User: The target is a C-type lectin domain-containing protein from Characiphysae.

Target sequence: PTFLKVSVKSKSPWLKQSLFCPPGWFRHGARCFLFVRTTMTWLSAESHCVNNQASLASVRNPDEHNFLQSLLTISGISSAWIGAYNFQNTWLWIDRAGFFYTNWQSLSSVSSYPCAFMRSTAGWANTNCASGCAFFCSMTPATC

Starting minibinder: MPRSPSERDRRALEVLLRLAAIYLASGGNKEDKEILISGLEKFERNSSSSTAEEIEEAIRAVEQ

Backbone model:
């Protein structure tokens, strides 16, 4: 396979503990990200990520925001679902990361619009979960 | 360290019930409905009677 143990067998010290991301996934920091251009509802997108042993991506800091946004810009796609959803007036990451970093461009009524997406040129916004959107999955792969 | 299997299952069910509630509040398509029902039925088979009743109520609500 093309993803053979090259990074694991490398003798460079910084590669010794490298993450192993599956083919087609982007490594960024300690996480792997997948950008799926097929439009799906938020729920269908999450189901797709789960089928790949992942979740819709949490965005935990500005560095991750900028990285994911660059994927939108390079691909020419304007928006993508992220793993933020509102339950009982509380925003949560579906992968259960702490919801501390935010980068809202706009934030409309959460009762009508409980699902969040990232824009290619700005921050996050919320909308109806049944809308169709490209999306990001993320995972933290096993290291041993 | 990974969480125990029973805690992992409990957390997965909790999330699934939250997603069902969001579906009921905001709607979705037939595929979303089928995803939710399939997931809930899987947990129903392996749950205590009181938990199974809660799951069954969620399934019934989503099916409507």
């Amino acid at each position: 396979p093309t993803f053979l143990k090259v990074s694991v067998k490398s003798k460079s010290p910084w590669l010794k503990q490298s993450l192993f991301c599956p083919p087609g996934w982007f490594r960024h920091g300690a996480r792997c990200f997948l950008f799926v251009r097929t439009t799906m509802t938020w729920l269908s997108a999450e189901s797709h990520c789960v089928n790949n042993q992942a979740s819709l991506a949490s965005v935990r800091n500005p560095d991750e925001h900028n990285f994911l946004q660059s994927l939108l810009t390079i691909s020419g796609i304007s928006s993508a679902w992220i793993g933020a959803y509102n339950f009982q007036n509380t925003w949560l990451w579906i992968d259960r990361a702490g919801f501390f970093y935010t980068n809202w461009q706009s934030l409309s009524s959460v009762s009508s619009y409980p699902c969040a997406f990232m824009r290619s040129t700005a921050g996050w916004a919320n909308t109806n979960c049944a809308s169709g959107c490209a999306f990001f999955c993320s995972m933290t792969p096993a290291t041993c | 360290m990974p969480r125990s299997p029973s805690e992992r299952d409990r957390r997965a069910l909790e999330v699934l019930l939250r997603l069902a509630a969001i579906y009921l509040a905001s709607g979705g398509n037939k595929e979303d409905k089928e995803i939710l029902i399939s997931g809930l039925e899987k947990f129903e088979r392996n749950s205590s009677s009181s938990t199974a009743e809660e799951i069954e109520e969620a399934i019934r609500a989503v099916e409507q």

Reply: All structures and binding outcomes here are computed predictions, and none is an experimental measurement.

User: What does the binder mutation L19→K do?

Reply: L19, on the binder's first helix, rests against target W42, L43 and I94. With lysine, predicted affinity is much higher. K19 keeps the L43 contact and forms a salt bridge with target E46, while binder I22 gains contacts with target W42, L43 and C129. The charge pair and new packing probably outweigh the hydrophobic contacts lost here and elsewhere. This candidate becomes the parent sequence.

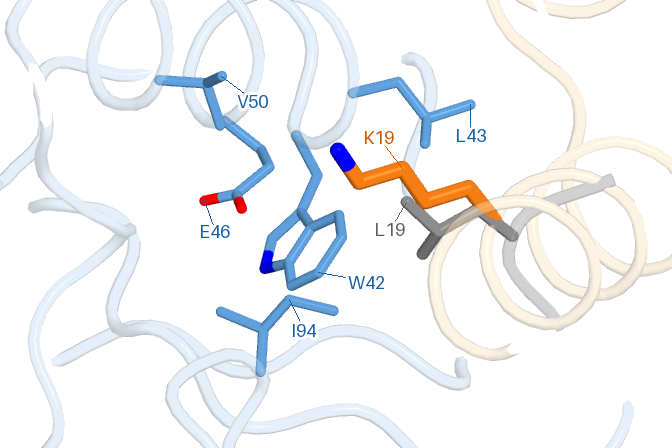
L19→K is shown with the old side chain gray, the new one orange, and target W42, L43, E46, V50 and I94 blue. Only one of the repeated predictions is pictured each time, with dashes for its possible hydrogen bonds; the text counts only contacts that most of the models share.

User: What about D32→S?

Reply: D32, on the binder's second helix, touches target L43 and hydrogen bonds to T41 and S44, including the S44 backbone. Predicted binding is far weaker, with no reliable placement of the binder. Serine is probably too short, and lacks the charge, to replace the carboxylate in that network.

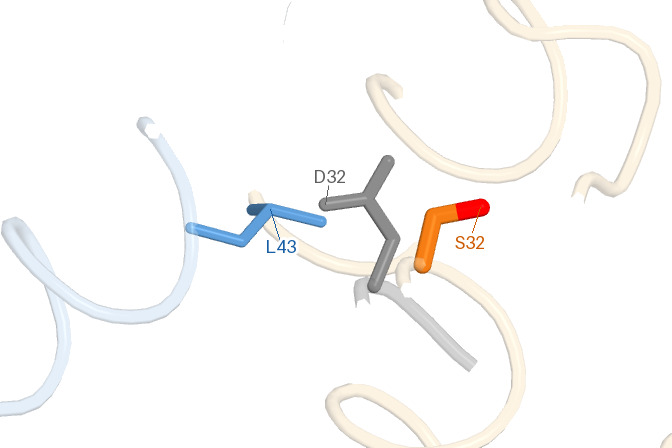
D32→S appears with target L43, the old binder overlaid on the new pose.

User: How does S26→D fare?

Reply: Binder S26 hydrogen bonds to the backbone of target S112 and C129 and lies against P114 and C129. The mutation is computed to be strongly unfavorable, leaving the binding arrangement uncertain. A larger, charged group may fit poorly so close to the target backbone.

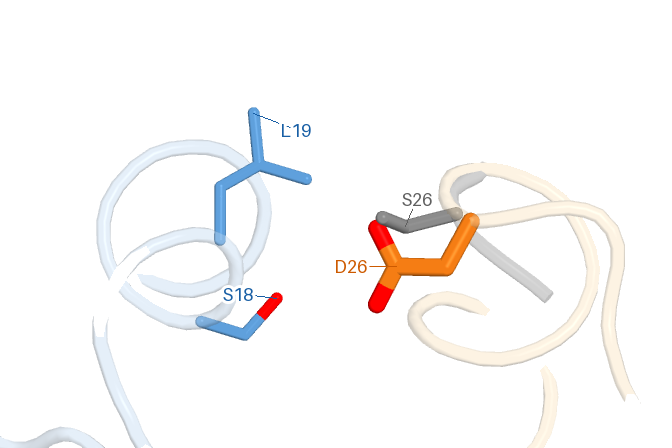
S26→D is drawn with target S18 and L19, the old binder superimposed on the new pose.

User: And I22→E?

Reply: Binder I22 sits among target W42, L43, Y85 and C129. There is a large predicted loss, and no dependable docking emerges. Burying a charge in this hydrophobic patch is likely costly.

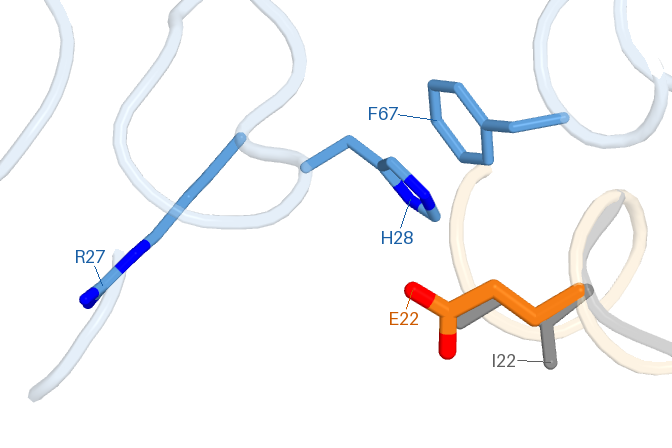
I22→E appears with target R27, H28 and F67, the old binder overlaid on the new pose.

User: What happens with I22→F?

Reply: This replaces the same isoleucine in the patch around target W42 and Y85. The modelled interface deteriorates sharply, and the binder's position becomes doubtful. Phenylalanine is hydrophobic too, so its ring may simply be too bulky.

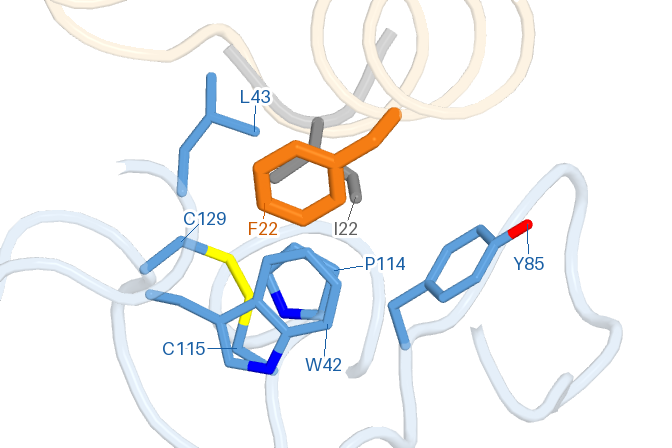
I22→F is shown with target W42, L43, Y85, P114, C115 and C129.

User: What does S26→A do?

Reply: It removes the hydroxyl from the serine that bonds to the backbone of target S112 and C129. Predicted affinity is much lower, without a trustworthy pose. Together with the aspartate result, this suggests the site needs a small, neutral hydrogen-bonding group.

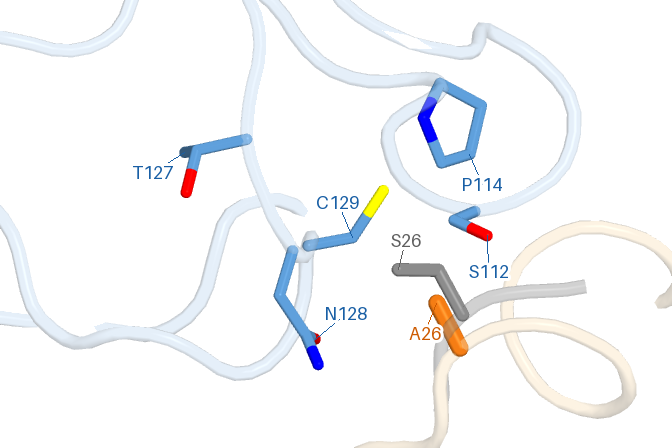
S26→A is shown with target S112, P114, T127, N128 and C129.

User: How about N29→L?

Reply: N29, in the loop after the binder's first helix, touches target T41. Predicted binding is weaker. Leucine still touches T41, but binder S26 loses its bond to the target S112 backbone and gains one to N128. Changing the loop may disturb the seating of that serine.

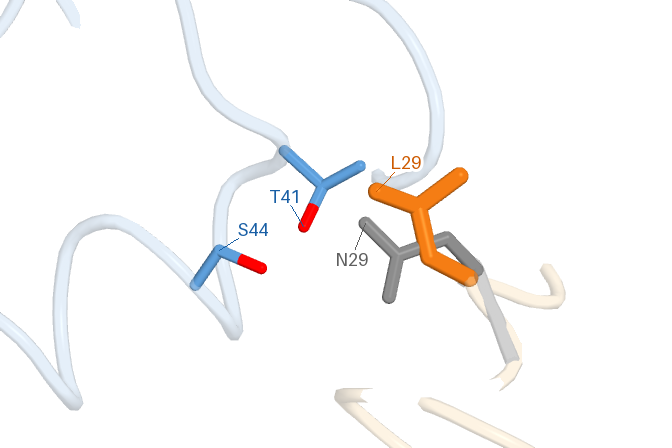
N29→L is drawn with target T41 and S44.

User: And D32→Y?

Reply: The binder's aspartate hydrogen bonds to target T41 and S44. Tyrosine brings a large predicted loss and leaves the docking unresolved. Its bulky ring probably cannot reproduce those close polar contacts.

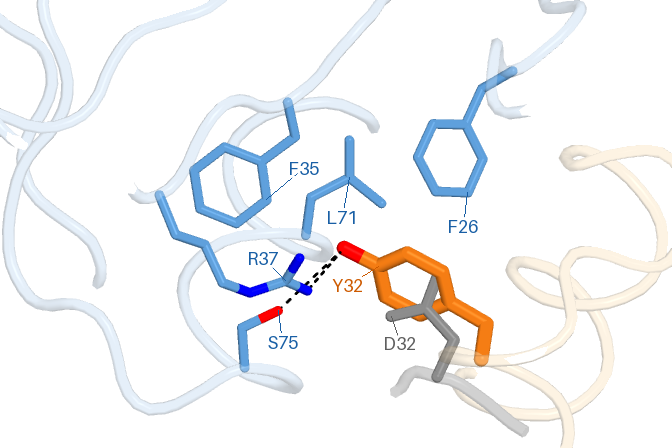
D32→Y appears with target F26, F35, R37, L71 and S75, the old binder overlaid on the new pose.

User: What about I22→V?

Reply: Isoleucine contacts target W42, L43, Y85 and C129. Predicted affinity is about unchanged. Valine reaches the same residues, suggesting that a compact, branched hydrophobic side chain is enough. The parent sequence still carries only L19→K.

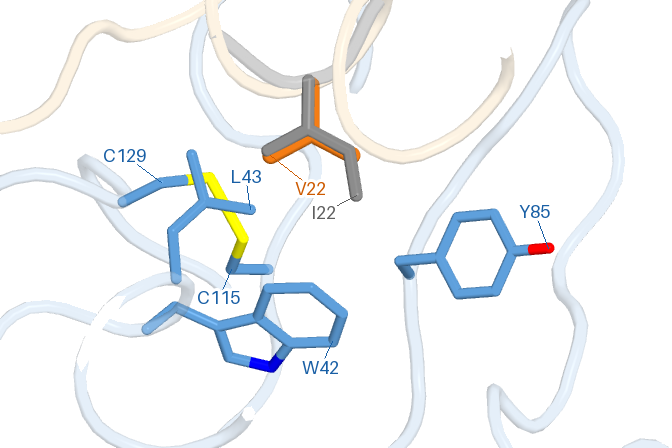
I22→V is shown with target W42, L43, Y85, C115 and C129.

User: How does K19→M fare?

Reply: Binder K19 lies against target L43 and pairs with E46. Predicted binding is much weaker, and the binder cannot be placed with confidence. Methionine is similarly long but uncharged. Since leucine also trails lysine, the positive charge appears to be what matters.

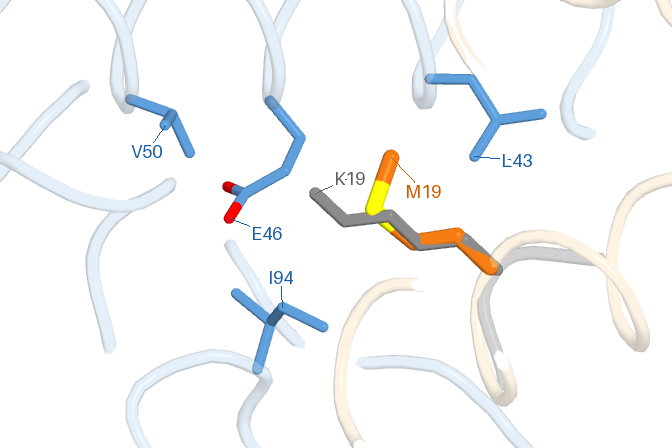
K19→M is drawn with target L43, E46, V50 and I94.

User: What does E14→D do?

Reply: E14, on the binder's first helix, forms a salt bridge with target R96. The mutation is computed to be roughly neutral. The shorter aspartate makes no persistent target contact, so that bridge probably contributes little. The parent sequence keeps E14.

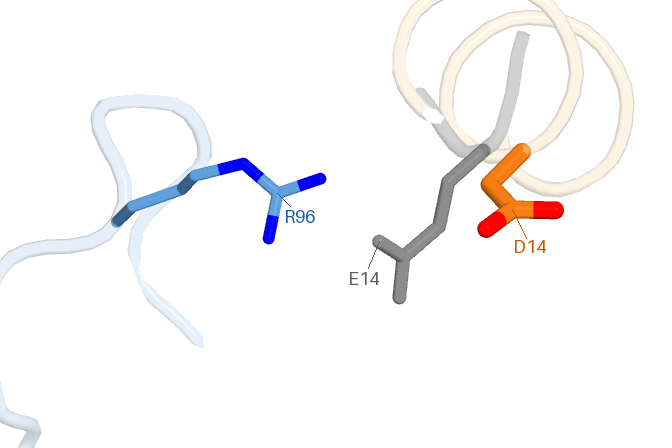
E14→D is shown with target R96.

User: And R18→H?

Reply: R18, on the binder's first helix, hydrogen bonds to target Y85 and leans on Y85 and F87. The modelled interface improves. Histidine makes the same contacts, so they do not explain the gain, though a compact ring may settle more easily against these aromatics. This candidate, L19→K + R18→H, becomes the parent sequence.

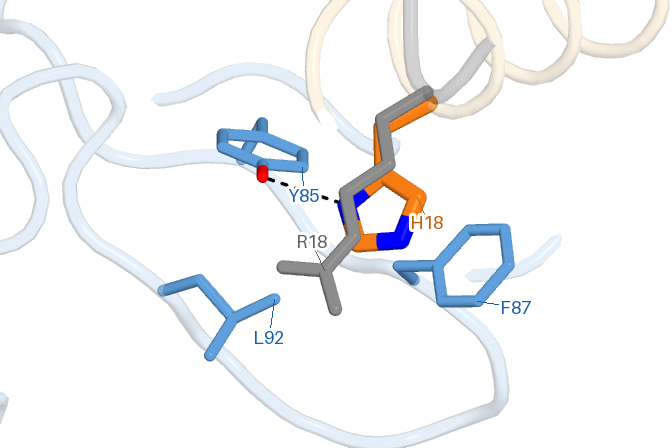
R18→H is drawn with target Y85, F87 and L92.

User: What happens with V15→T?

Reply: V15, on the binder's first helix, only grazes target I94 and R96. Predicted binding stays about level. Threonine adds a hydrogen bond to R96, which may merely replace bonds to water. The mutation is not kept.

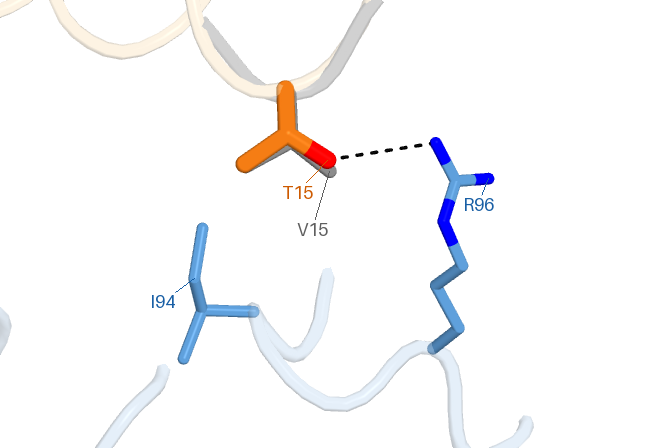
V15→T is shown with target I94 and R96.

User: How about E31→G?

Reply: E31, on the binder's second helix, has no lasting contact with the target. Predicted affinity is essentially the same. Glycine makes none either, which likely explains the tolerance. The parent sequence retains E31.

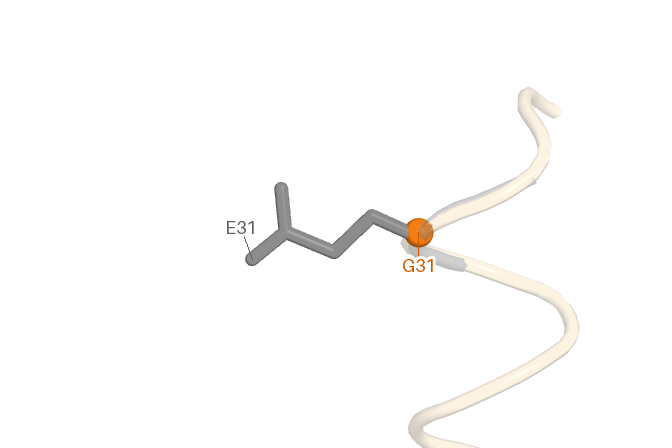
E31→G is shown with no target residue near enough to draw.

User: What does G27→F do?

Reply: G27, in the binder's loop, brushes target L43, C129 and A130. Phenylalanine is computed to be highly unfavorable, and no reliable pose results. The ring may crowd the target, or the loop may need a backbone shape that glycine adopts more readily.

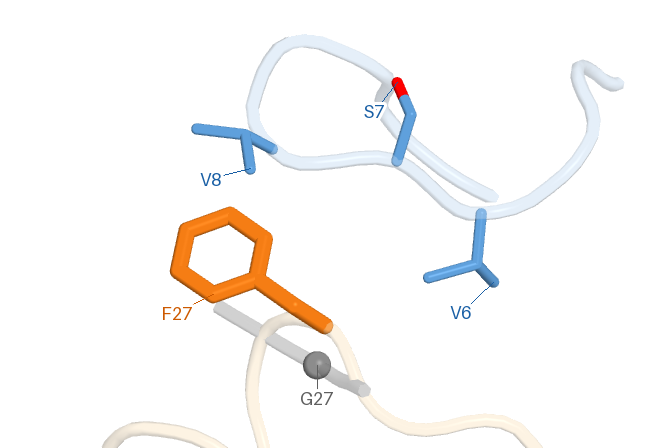
G27→F appears with target V6, S7 and V8, the old binder superimposed on the new pose.

User: And H18→W?

Reply: Binder H18 hydrogen bonds to target Y85 and rests on Y85 and F87. The predicted loss is large. Tryptophan still touches both, reaches target W42 and P114, and bonds to the N86 backbone instead of Y85. However, the binder shifts, losing the salt bridges to target E46 and R96 and the contact of binder A21 with target F87. The larger ring seems to gain its contacts by displacing others.

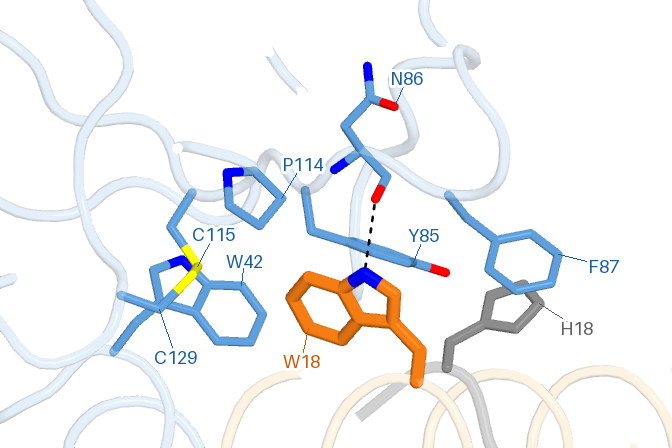
H18→W is drawn with target W42, Y85, N86, F87 and P114.

User: How does D32→M fare?

Reply: Binder D32 sits against target L43 and S44 and hydrogen bonds to T41 and S44. With methionine, the modelled interface deteriorates severely and its geometry is uncertain. As with serine and tyrosine, losing the carboxylate's hydrogen bonds is the likely cause.

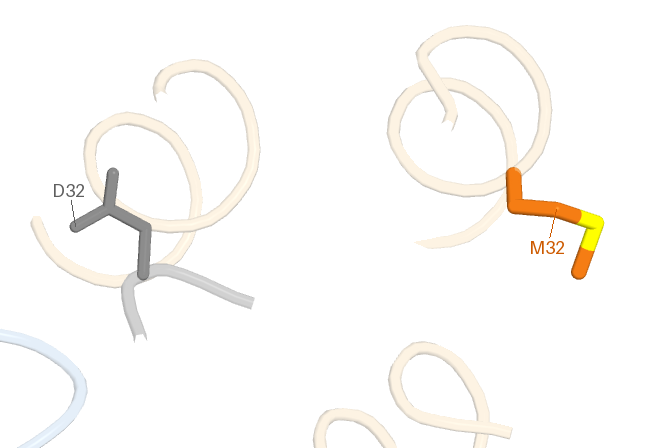
D32→M is shown with the old binder overlaid on the new pose and no target residue near enough to draw.

User: Which candidate is best overall?

Reply: It is L19→K + R18→H, with a confidently modelled interface and much stronger predicted binding than the starting design.

Final sequence: MPRSPSERDRRALEVLLHKAAIYLASGGNKEDKEILISGLEKFERNSSSSTAEEIEEAIRAVEQ

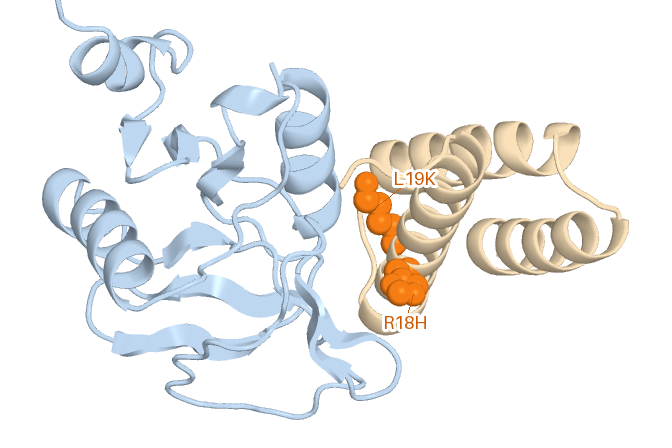
The whole final complex shows the target in pale blue, the binder in pale orange, and the side chains from L19→K + R18→H as orange spheres.

User: What does this target want from a binder?

Reply: The predictions favor a compact hydrophobic center surrounded by well-placed polar groups. At binder position 22, isoleucine or valine suits the patch of target W42, L43, Y85 and C129. Around it, they favor lysine at 19 to pair with target E46, histidine at 18 against target Y85 and F87, serine at 26 to bond with the backbone of target S112 and C129, and aspartate at 32 to bond with target T41 and S44. In the binder's loop, G27 and N29 are best retained, while positions 14, 15 and 31 tolerate the mutations tried.

The predictions disfavor oversized rings at binder positions 18, 22 and 27, negative charge at 22 or 26, and loss of the positive charge at 19, the hydroxyl at 26 or the carboxylate at 32.